# Mutating a minibinder against a Victivallis excisionase family protein

The target is an excisionase family DNA binding protein from Victivallis.

Target sequence: MLLTPEEIKVVKDFLAPAVKNGLLDGRRLNELLKLAASGGESRPEVPEKLYTVKEAAELLGCHPKSIFRYIREGWLGVIKISARSTRIPRTALELFISVK

Starting binder: SSERMQQAGLIMIELLKRGSKEEREEFVEIMTKLIKRGLQPEAADVLIEEYKKYVESGELGEEGFEKYMENVLEKLAKVLEEAEAQ

Predicted complex (target, then binder):
């Protein structure tokens, strides 16, 4: 679903002080805003699902160690099902792909 | 931290993509007022803490998301109400 211009503005204004204070790179903000604006663009015909770290690594073409690094660095959002189980939503993967 | 604000931004985008029209309109209204008051860090804390509870609940379908959204809207409104009372 595409975000409206008003919704995109809210995301921008929410993050703007972090950019000003050096907590968030301005290029990163622009990437997030592009993702918000492009939510209806071409993407796989795959239902919303929770990916394992292994599945995410296969999808992104990288080693699972890289997935853990992306999570640690805040590039890839996750859902913790339990203390030892991590799942990556499809929307988090799409955000990562479009801003990476 | 920078990681915290990036996570809050990602959560916000997900909320806006998955929320009903009414929920999205309410979220925008509350968040606009919080932003005017410079309360982005407080809003980020709410978004992240409630997201963690949502994940830990294990109820990740539509019902769990609806509860997550309700909790976020309630707590953001509380942050705004307390700020307006000062």

No binder described here was made or tested; all structures and binding effects are predictions.

## Round 1: Gln6Met/Gln7Arg/Gln40Asn/Tyr68Ala

I'd call Gln6Met/Gln7Arg/Gln40Asn/Tyr68Ala a winner for predicted binding, and it became the best design so far. In the binder's first helix, Met6 gave up a hydrogen bond to target Arg28 but reached nonpolar Leu24, Trp75 and Val99. Position 7, previously unengaged, now bonded to the target's Glu73 backbone and lay against Trp75. Binder Asn40 moved its hydrogen bond from the target's Asp13 backbone to that of Phe14, while position 68 stayed uninvolved. Covering Trp75 plausibly helped, but the pose also shifted, and no mutation was isolated.

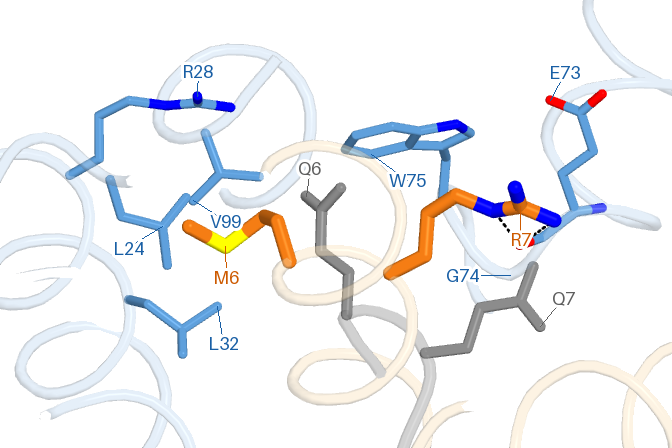
Gln6Met and Gln7Arg near target Leu24, Arg28, Glu73, Trp75 and Val99, with old side chains gray, new ones orange and target residues blue. In every panel, a dashed line is a polar contact in that particular model; some don't hold up in repeat predictions, and the text doesn't count them.

## Round 2: Glu3Ser

What Glu3Ser did to predicted binding was leave it about as it was. Binder Glu3 had rested against target Trp75, which the shorter serine only grazed, so that contact appeared dispensable. Glu3 was retained.

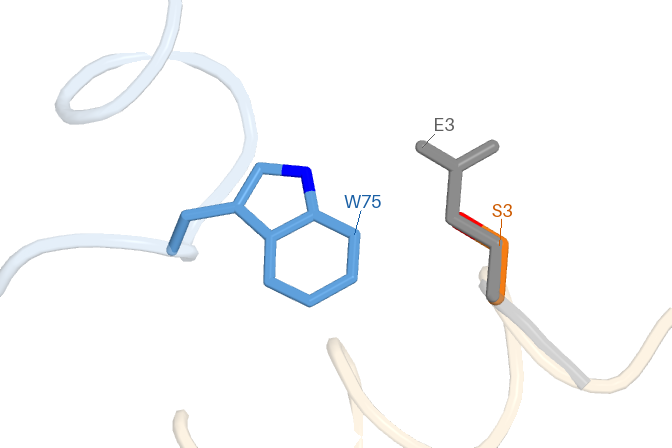
Glu3Ser beside target Trp75.

## Round 3: Ile13Pro/Leu47Phe/Glu56Asp

As a result of Ile13Pro/Leu47Phe/Glu56Asp, predicted affinity was lost, and the variant was dropped. Binder Ile13 had nestled among target Leu3, Val11, Leu32 and Ala36. Proline, which lacks the amide hydrogen a helix needs, met only Leu95. In the third helix, Phe47 made no lasting contact and Asp56 drew back from target Arg72. Vacating the hydrophobic patch was the likeliest cost.

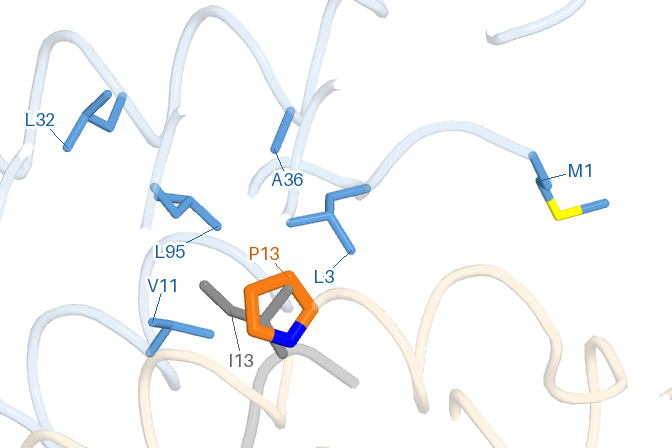
Ile13Pro with target Leu3, Val11, Leu32, Ala36 and Leu95.

## Round 4: Lys52Glu

Variant Lys52Glu was classed as affinity-preserving in the model and was not adopted. Either side chain on the binder's third helix merely brushed target Arg72, so reversing the charge brought no evident benefit.

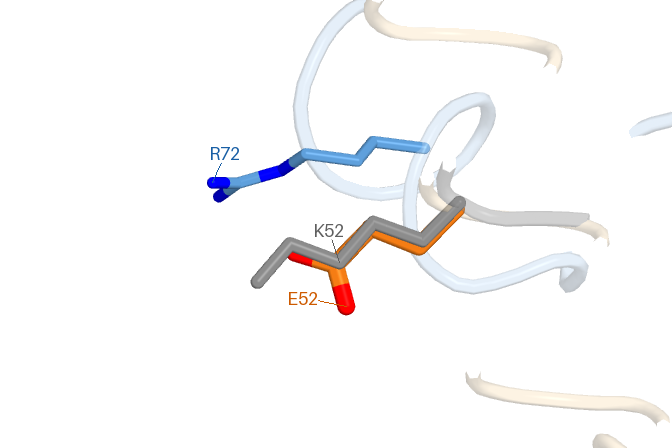
Lys52Glu beside target Arg72.

## Round 5: Arg7His/Leu16His/Val55Asp

Owing to Arg7His/Leu16His/Val55Asp, the modelled complex weakened, and the set was discarded. Binder His7 lost arginine's hold on target Glu73 and Trp75, and Asp55 lost valine's contacts with target Ile71 and Arg72. His16 still met target Leu3 and Glu7, though with a more polar side chain. Any of these could have contributed.

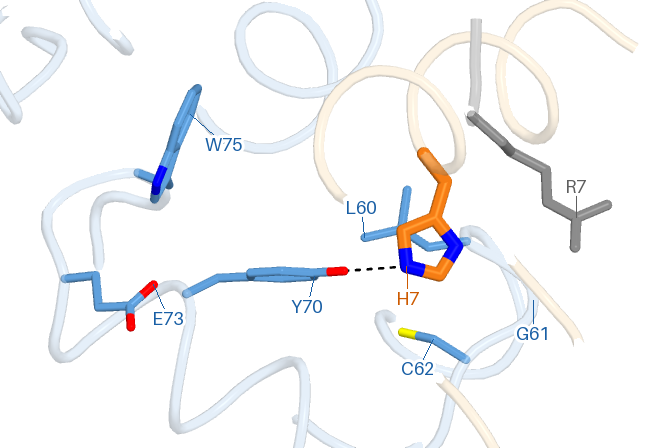
Arg7His with target Tyr70, Glu73 and Trp75.

## Round 6: Ser2Leu/Ile13Glu/Met31Trp

I'd call Ser2Leu/Ile13Glu/Met31Trp a heavy loser for predicted binding, and it was rejected. The variant could not be placed reliably, so only the old contacts offered clues. Binder Ser2 had touched target Leu23 and Leu24, and Met31 had touched Phe14. Glu13 would have brought a charge into the hydrophobic patch, while Trp31 may have crowded target Phe14.

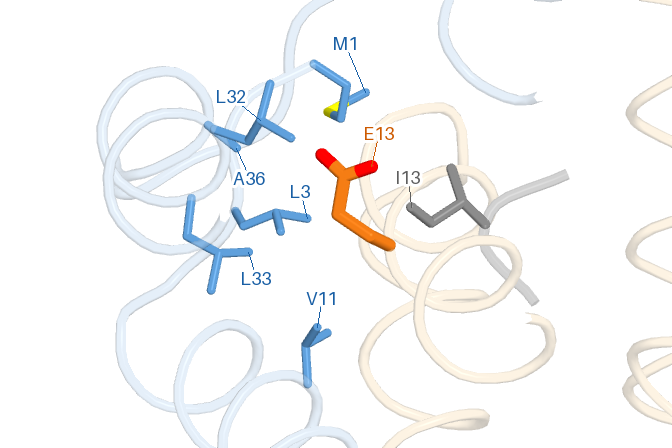
Ile13Glu with target Leu3, Val11, Leu32 and Ala36.

## Round 7: Glu3Ser/Ala8Gly/Leu16Glu/Ala43Gly

What Glu3Ser/Ala8Gly/Leu16Glu/Ala43Gly did to predicted binding was weaken it sharply, and it too was rejected. No dependable pose emerged. Glu3Ser had been harmless alone, which pointed to the others. Binder Leu16 had lain against target Leu3 and Glu7, where a glutamate could be repelled. The glycines removed methyl groups near target Phe14 and may have loosened two helices.

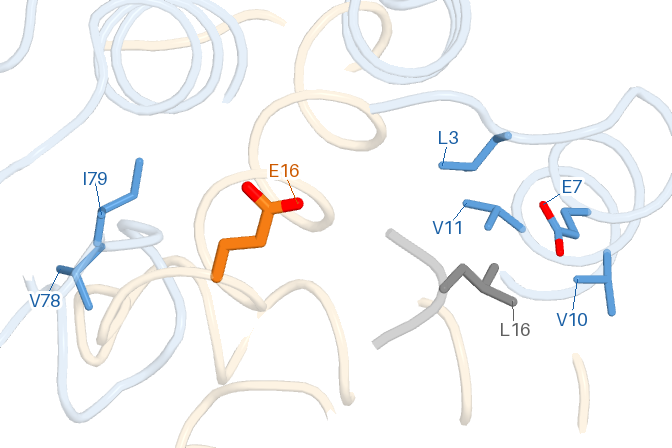
Leu16Glu, with the variant laid onto the earlier design's pose, near target Leu3 and Glu7.

## Round 8: Lys52Arg

As a result of Lys52Arg, predicted affinity was neither gained nor lost to any clear degree. The arginine met target Arg72 more fully than lysine had, and binder Glu56 formed a salt bridge with that residue. Such exposed charge pairs often add little because they compete with water. Lys52 stayed.

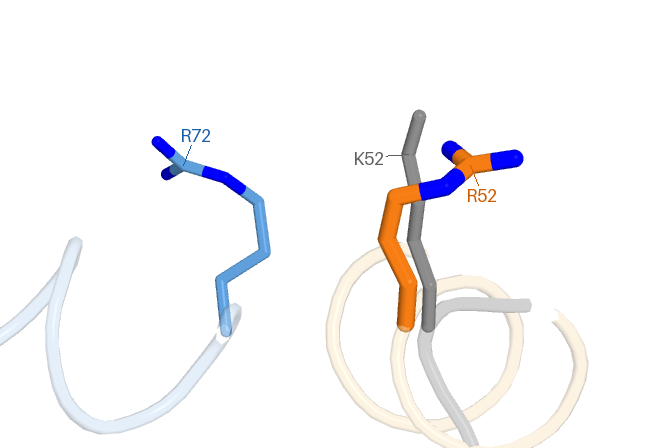
Lys52Arg beside target Arg72.

## Round 9: Ser2Leu/Glu3Lys/Arg7Tyr/Val55Ile

Variant Ser2Leu/Glu3Lys/Arg7Tyr/Val55Ile was classed as affinity-lowering in the model and was set aside. Binder Tyr7 traded the hydrogen bond at target Glu73 for one to the Trp75 backbone and reached Leu95 and Val99, while Lys3 also reached Val99. However, binder Met6 and Leu10 left Trp75, Leu2 lost target Leu24, and Ile55 moved from target Ile71 and Arg72 to Gly77 and Val78. The new contacts apparently did not repay those displaced.

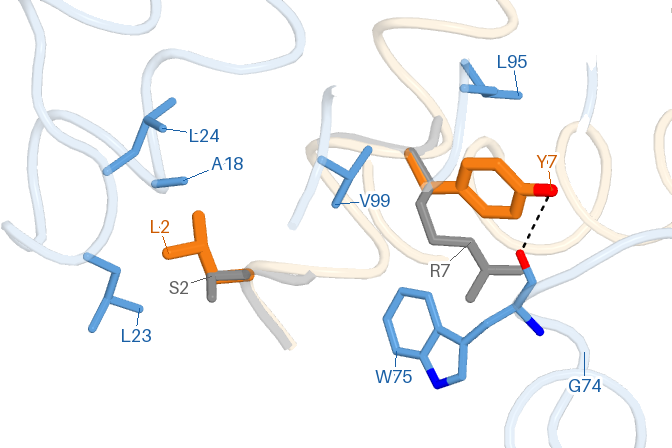
Arg7Tyr and Ser2Leu, with the old binder laid onto the new pose, near target Leu23, Leu24, Trp75, Leu95 and Val99.

## Round 10: Asn40His

With Asn40His, the modelled complex held about as before, and the mutation was not kept. On the binder's third helix, histidine gave up the hydrogen bond to the target's Phe14 backbone but lay against both Phe14 and Pro17, seemingly an even exchange.

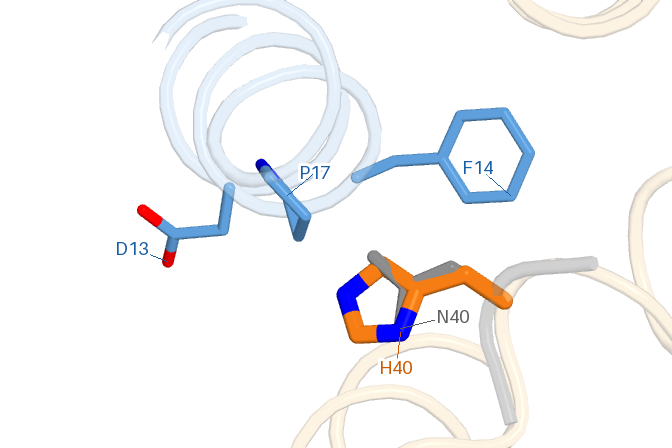
Asn40His with target Asp13, Phe14 and Pro17.

## Round 11: Leu60Tyr

I'd call Leu60Tyr a winner for predicted binding, and it became the best design so far. In the loop after the binder's third helix, leucine had touched only target Lys80, whereas tyrosine extended along Lys80, Ile81, Ser82 and Ala83. Hydrogen bonds also appeared from binder Lys17 to target Thr91, Tyr51 to the Val78 backbone, and the Tyr54 backbone to Lys80. The broad ring probably seated this region better against the target's strand.

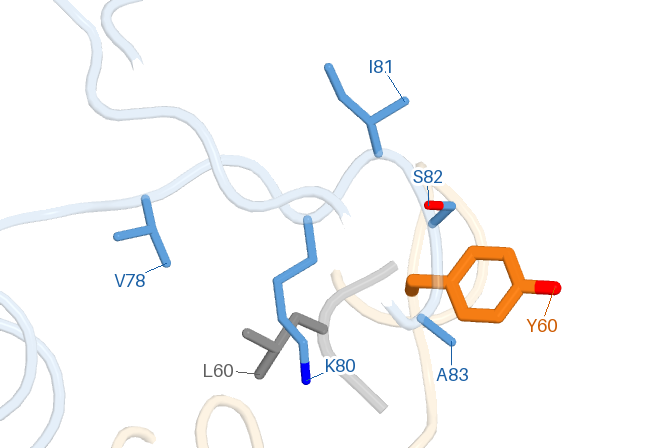
Leu60Tyr with target Lys80, Ile81, Ser82 and Ala83.

## Round 12: Glu3Asp

What Glu3Asp did to predicted binding was leave it essentially unchanged. The shorter acid still touched target Trp75, although binder Leu10 lost target Leu95. Position 3 again looked tolerant, and the mutation was not adopted in this round.

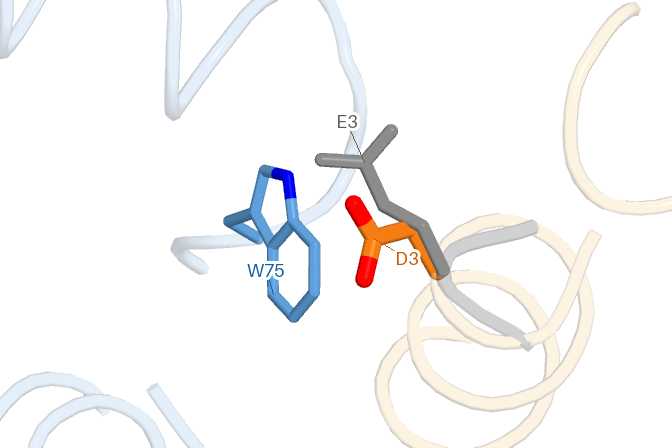
Glu3Asp beside target Trp75.

## Round 13: Ala8Ile/Ile13Leu/Lys17Arg/Ile35Met

As a result of Ala8Ile/Ile13Leu/Lys17Arg/Ile35Met, predicted affinity fell, and the set was dropped. Binder Leu13 kept most of the hydrophobic patch but lost target Leu3, as did binder Leu16. Arg17 lacked lysine's bond to target Thr91. Ile8 still touched target Phe14 and Met35 added Val10, but binder Met5 moved off Phe14. Even conservative replacements seemed to disturb the fit when combined.

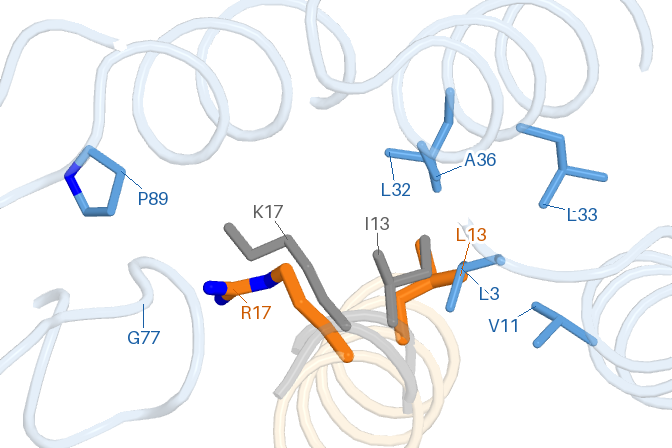
Ile13Leu and Lys17Arg with target Leu3, Val11, Leu32 and Ala36.

## Round 14: Glu3Asp/Gly9Ala/Asn71Arg

Variant Glu3Asp/Gly9Ala/Asn71Arg was classed as strongly affinity-enhancing in the model and became the best design so far. Binder Gly9 had only skimmed the target, whereas alanine settled against Phe14 and Leu15, and binder Met6 also gained Leu15. Asp3 remained on target Trp75 and had been neutral alone, while position 71, in the fourth helix, made no persistent contact. A methyl group that filled a gap and steadied the helix was an attractive explanation, though Gly9Ala was never tried alone.

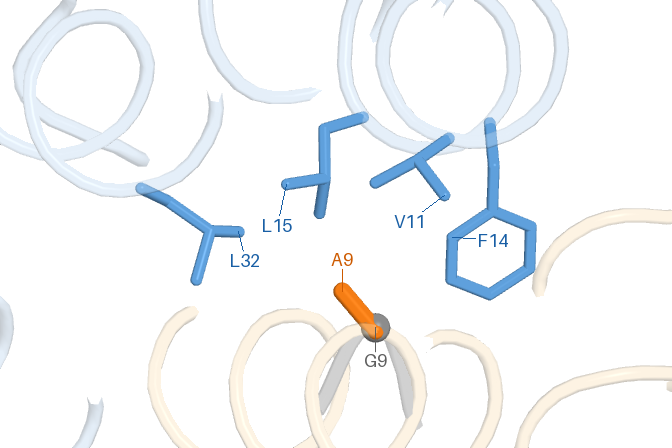
Gly9Ala with target Val11, Phe14, Leu15 and Leu32.

## Round 15: Lys52Ala

Owing to Lys52Ala, the modelled complex weakened greatly, and Lys52 was retained. Binder Lys52 had by now settled against target Arg72, which alanine scarcely reached. Hydrogen bonds from binder Arg18 and Tyr51 to the target's Val78 backbone disappeared, as did that from Lys17 to Thr91. Since other long side chains had been tolerated here, the cost may have reflected this wider rearrangement more than the missing charge.

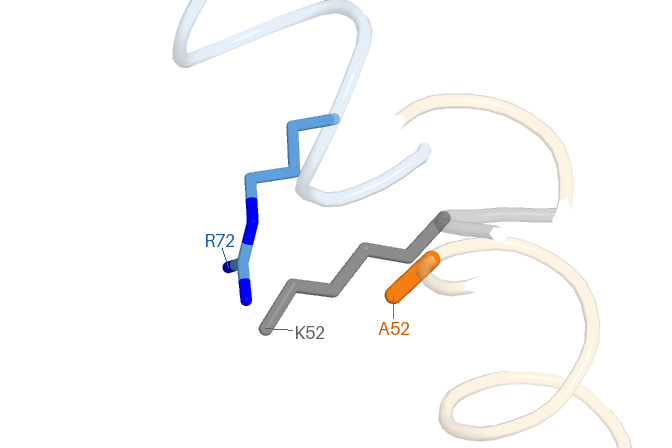
Lys52Ala beside target Arg72.

## Round 16: Arg18Lys/Asn40Ser/Gly61Ala

I'd call Arg18Lys/Asn40Ser/Gly61Ala a heavy loser for predicted binding, and it was discarded. Binder Lys18 preserved the bond to the target's Val78 backbone. Ser40 lost the bond to target Phe14, though histidine had done so harmlessly. Ala61 lost glycine's backbone-to-backbone bond with target Lys80, and binder Ser57 and Glu59 also released Lys80. The loop may have needed a conformation that glycine adopts more easily.

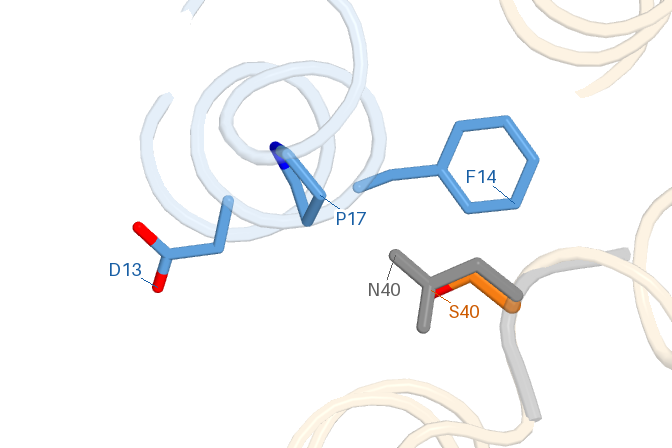
Asn40Ser with target Asp13, Phe14 and Pro17.

## Round 17: Lys17Gln/Tyr51Arg/Lys52Ala

What Lys17Gln/Tyr51Arg/Lys52Ala did to predicted binding was strengthen it, making this the best design so far. Binder Arg51 exchanged tyrosine's bond to the target's Val78 backbone for bonds to the backbones of Ile71 and Leu76, and binder Glu14 took up Val78. Gln17 left target Thr91 to rest on Leu3. Ala52 again scarcely reached target Arg72. It had been costly alone, so its effect evidently depended on its companions, perhaps because arginine supplied a different anchor next door.

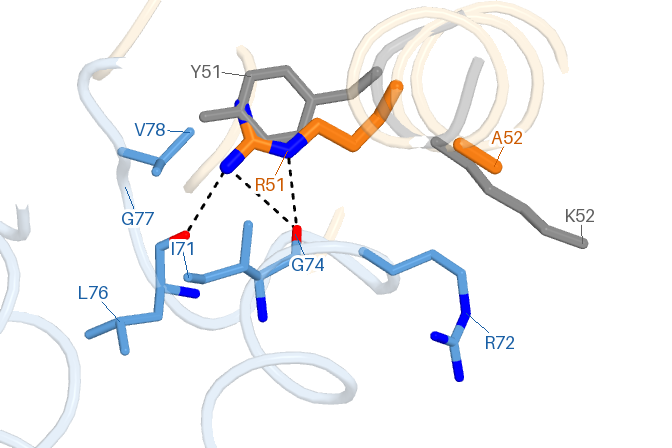
Tyr51Arg and Lys52Ala with target Ile71, Arg72, Leu76 and Val78.

## Round 18: Ala8Val/Glu14Ile/Tyr54Gln

As a result of Ala8Val/Glu14Ile/Tyr54Gln, much predicted affinity was lost, and the variant was rejected. Binder Ile14 could not make glutamate's hydrogen bond to the target's Val78 backbone, and Gln54 lost both of Tyr54's interactions with target Lys80. Val8 stayed on target Phe14, but binder Met5 left that residue and Ala9 left Leu15. Both the polar anchors and the helix's seating may have suffered.

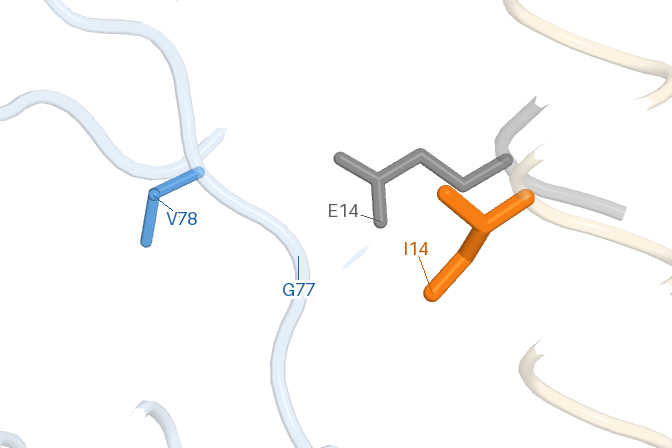
Glu14Ile with target Gly77 and Val78.

## Round 19: Arg7Ser/Ile13Val/Arg51Ser

Variant Arg7Ser/Ile13Val/Arg51Ser was classed as strongly affinity-lowering in the model and was not kept. The pose shifted, with binder Ser7 bonding to the target's Val78 backbone instead of Glu73, and Ser51 losing the bonds to Ile71 and Leu76. Val13 no longer reached target Leu3, and binder Asp3 and Met6 left Trp75. The shorter side chains probably could not span the original distances.

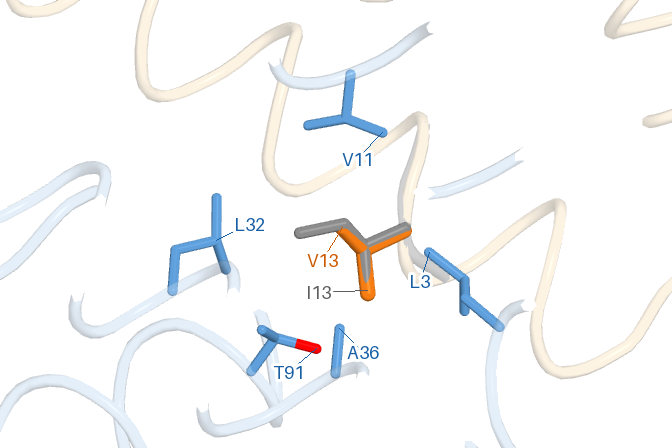
Ile13Val, with the old binder laid onto the new pose, near target Leu3, Val11, Leu32 and Ala36.

## What the target wants from a binder

The best design overall came from round 17 and also carried the mutations of rounds 1, 11 and 14. It was predicted to bind far better than the starting design, with a confidently modelled interface.

Final binder: SSDRMMRAALIMIELLQRGSKEEREEFVEIMTKLIKRGLNPEAADVLIEERAKYVESGEYGEEGFEKAMERVLEKLAKVLEEAEAQ

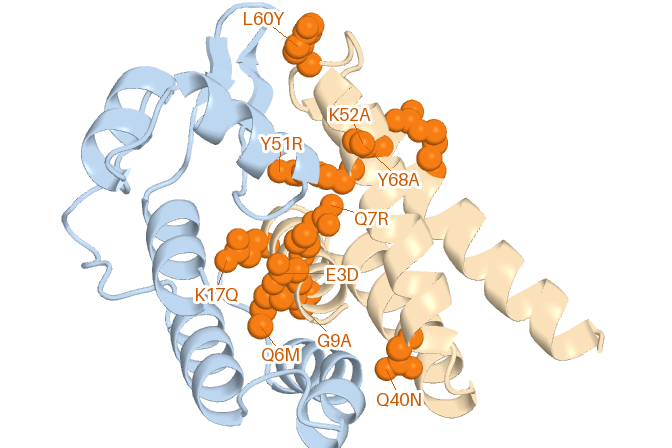
The final complex, with the target pale blue, the binder pale orange and side chains that differ from the start as orange spheres.

The predictions favored a closely fitted nonpolar face on the binder's first helix: Met6 against target Leu24, Leu32, Trp75 and Val99, small Ala9 against Leu15, Ile13 among Leu3, Val11, Leu32 and Ala36, and Leu16 against Leu3. Binder Met5, Ala8, Met12, Met31 and Ile35 surrounded target Phe14.

They also favored long polar side chains that reached the target's backbone: binder Arg7 to Glu73, Glu14 and Arg18 to Val78, and Arg51 to Ile71 and Leu76. Around target Lys80, they favored aromatic Tyr54 and Tyr60 and a glycine at binder position 61. Of the improvements, only Leu60Tyr was shown to act alone.

Binder positions 3 and 40 tolerated some variation, while position 52 depended on context. The predictions disfavored variants that put charge or proline into the hydrophobic face, introduced glycine into helices, enlarged Ala8, shortened the arginine anchors or altered Gly61, although each of these changes was seen only alongside others.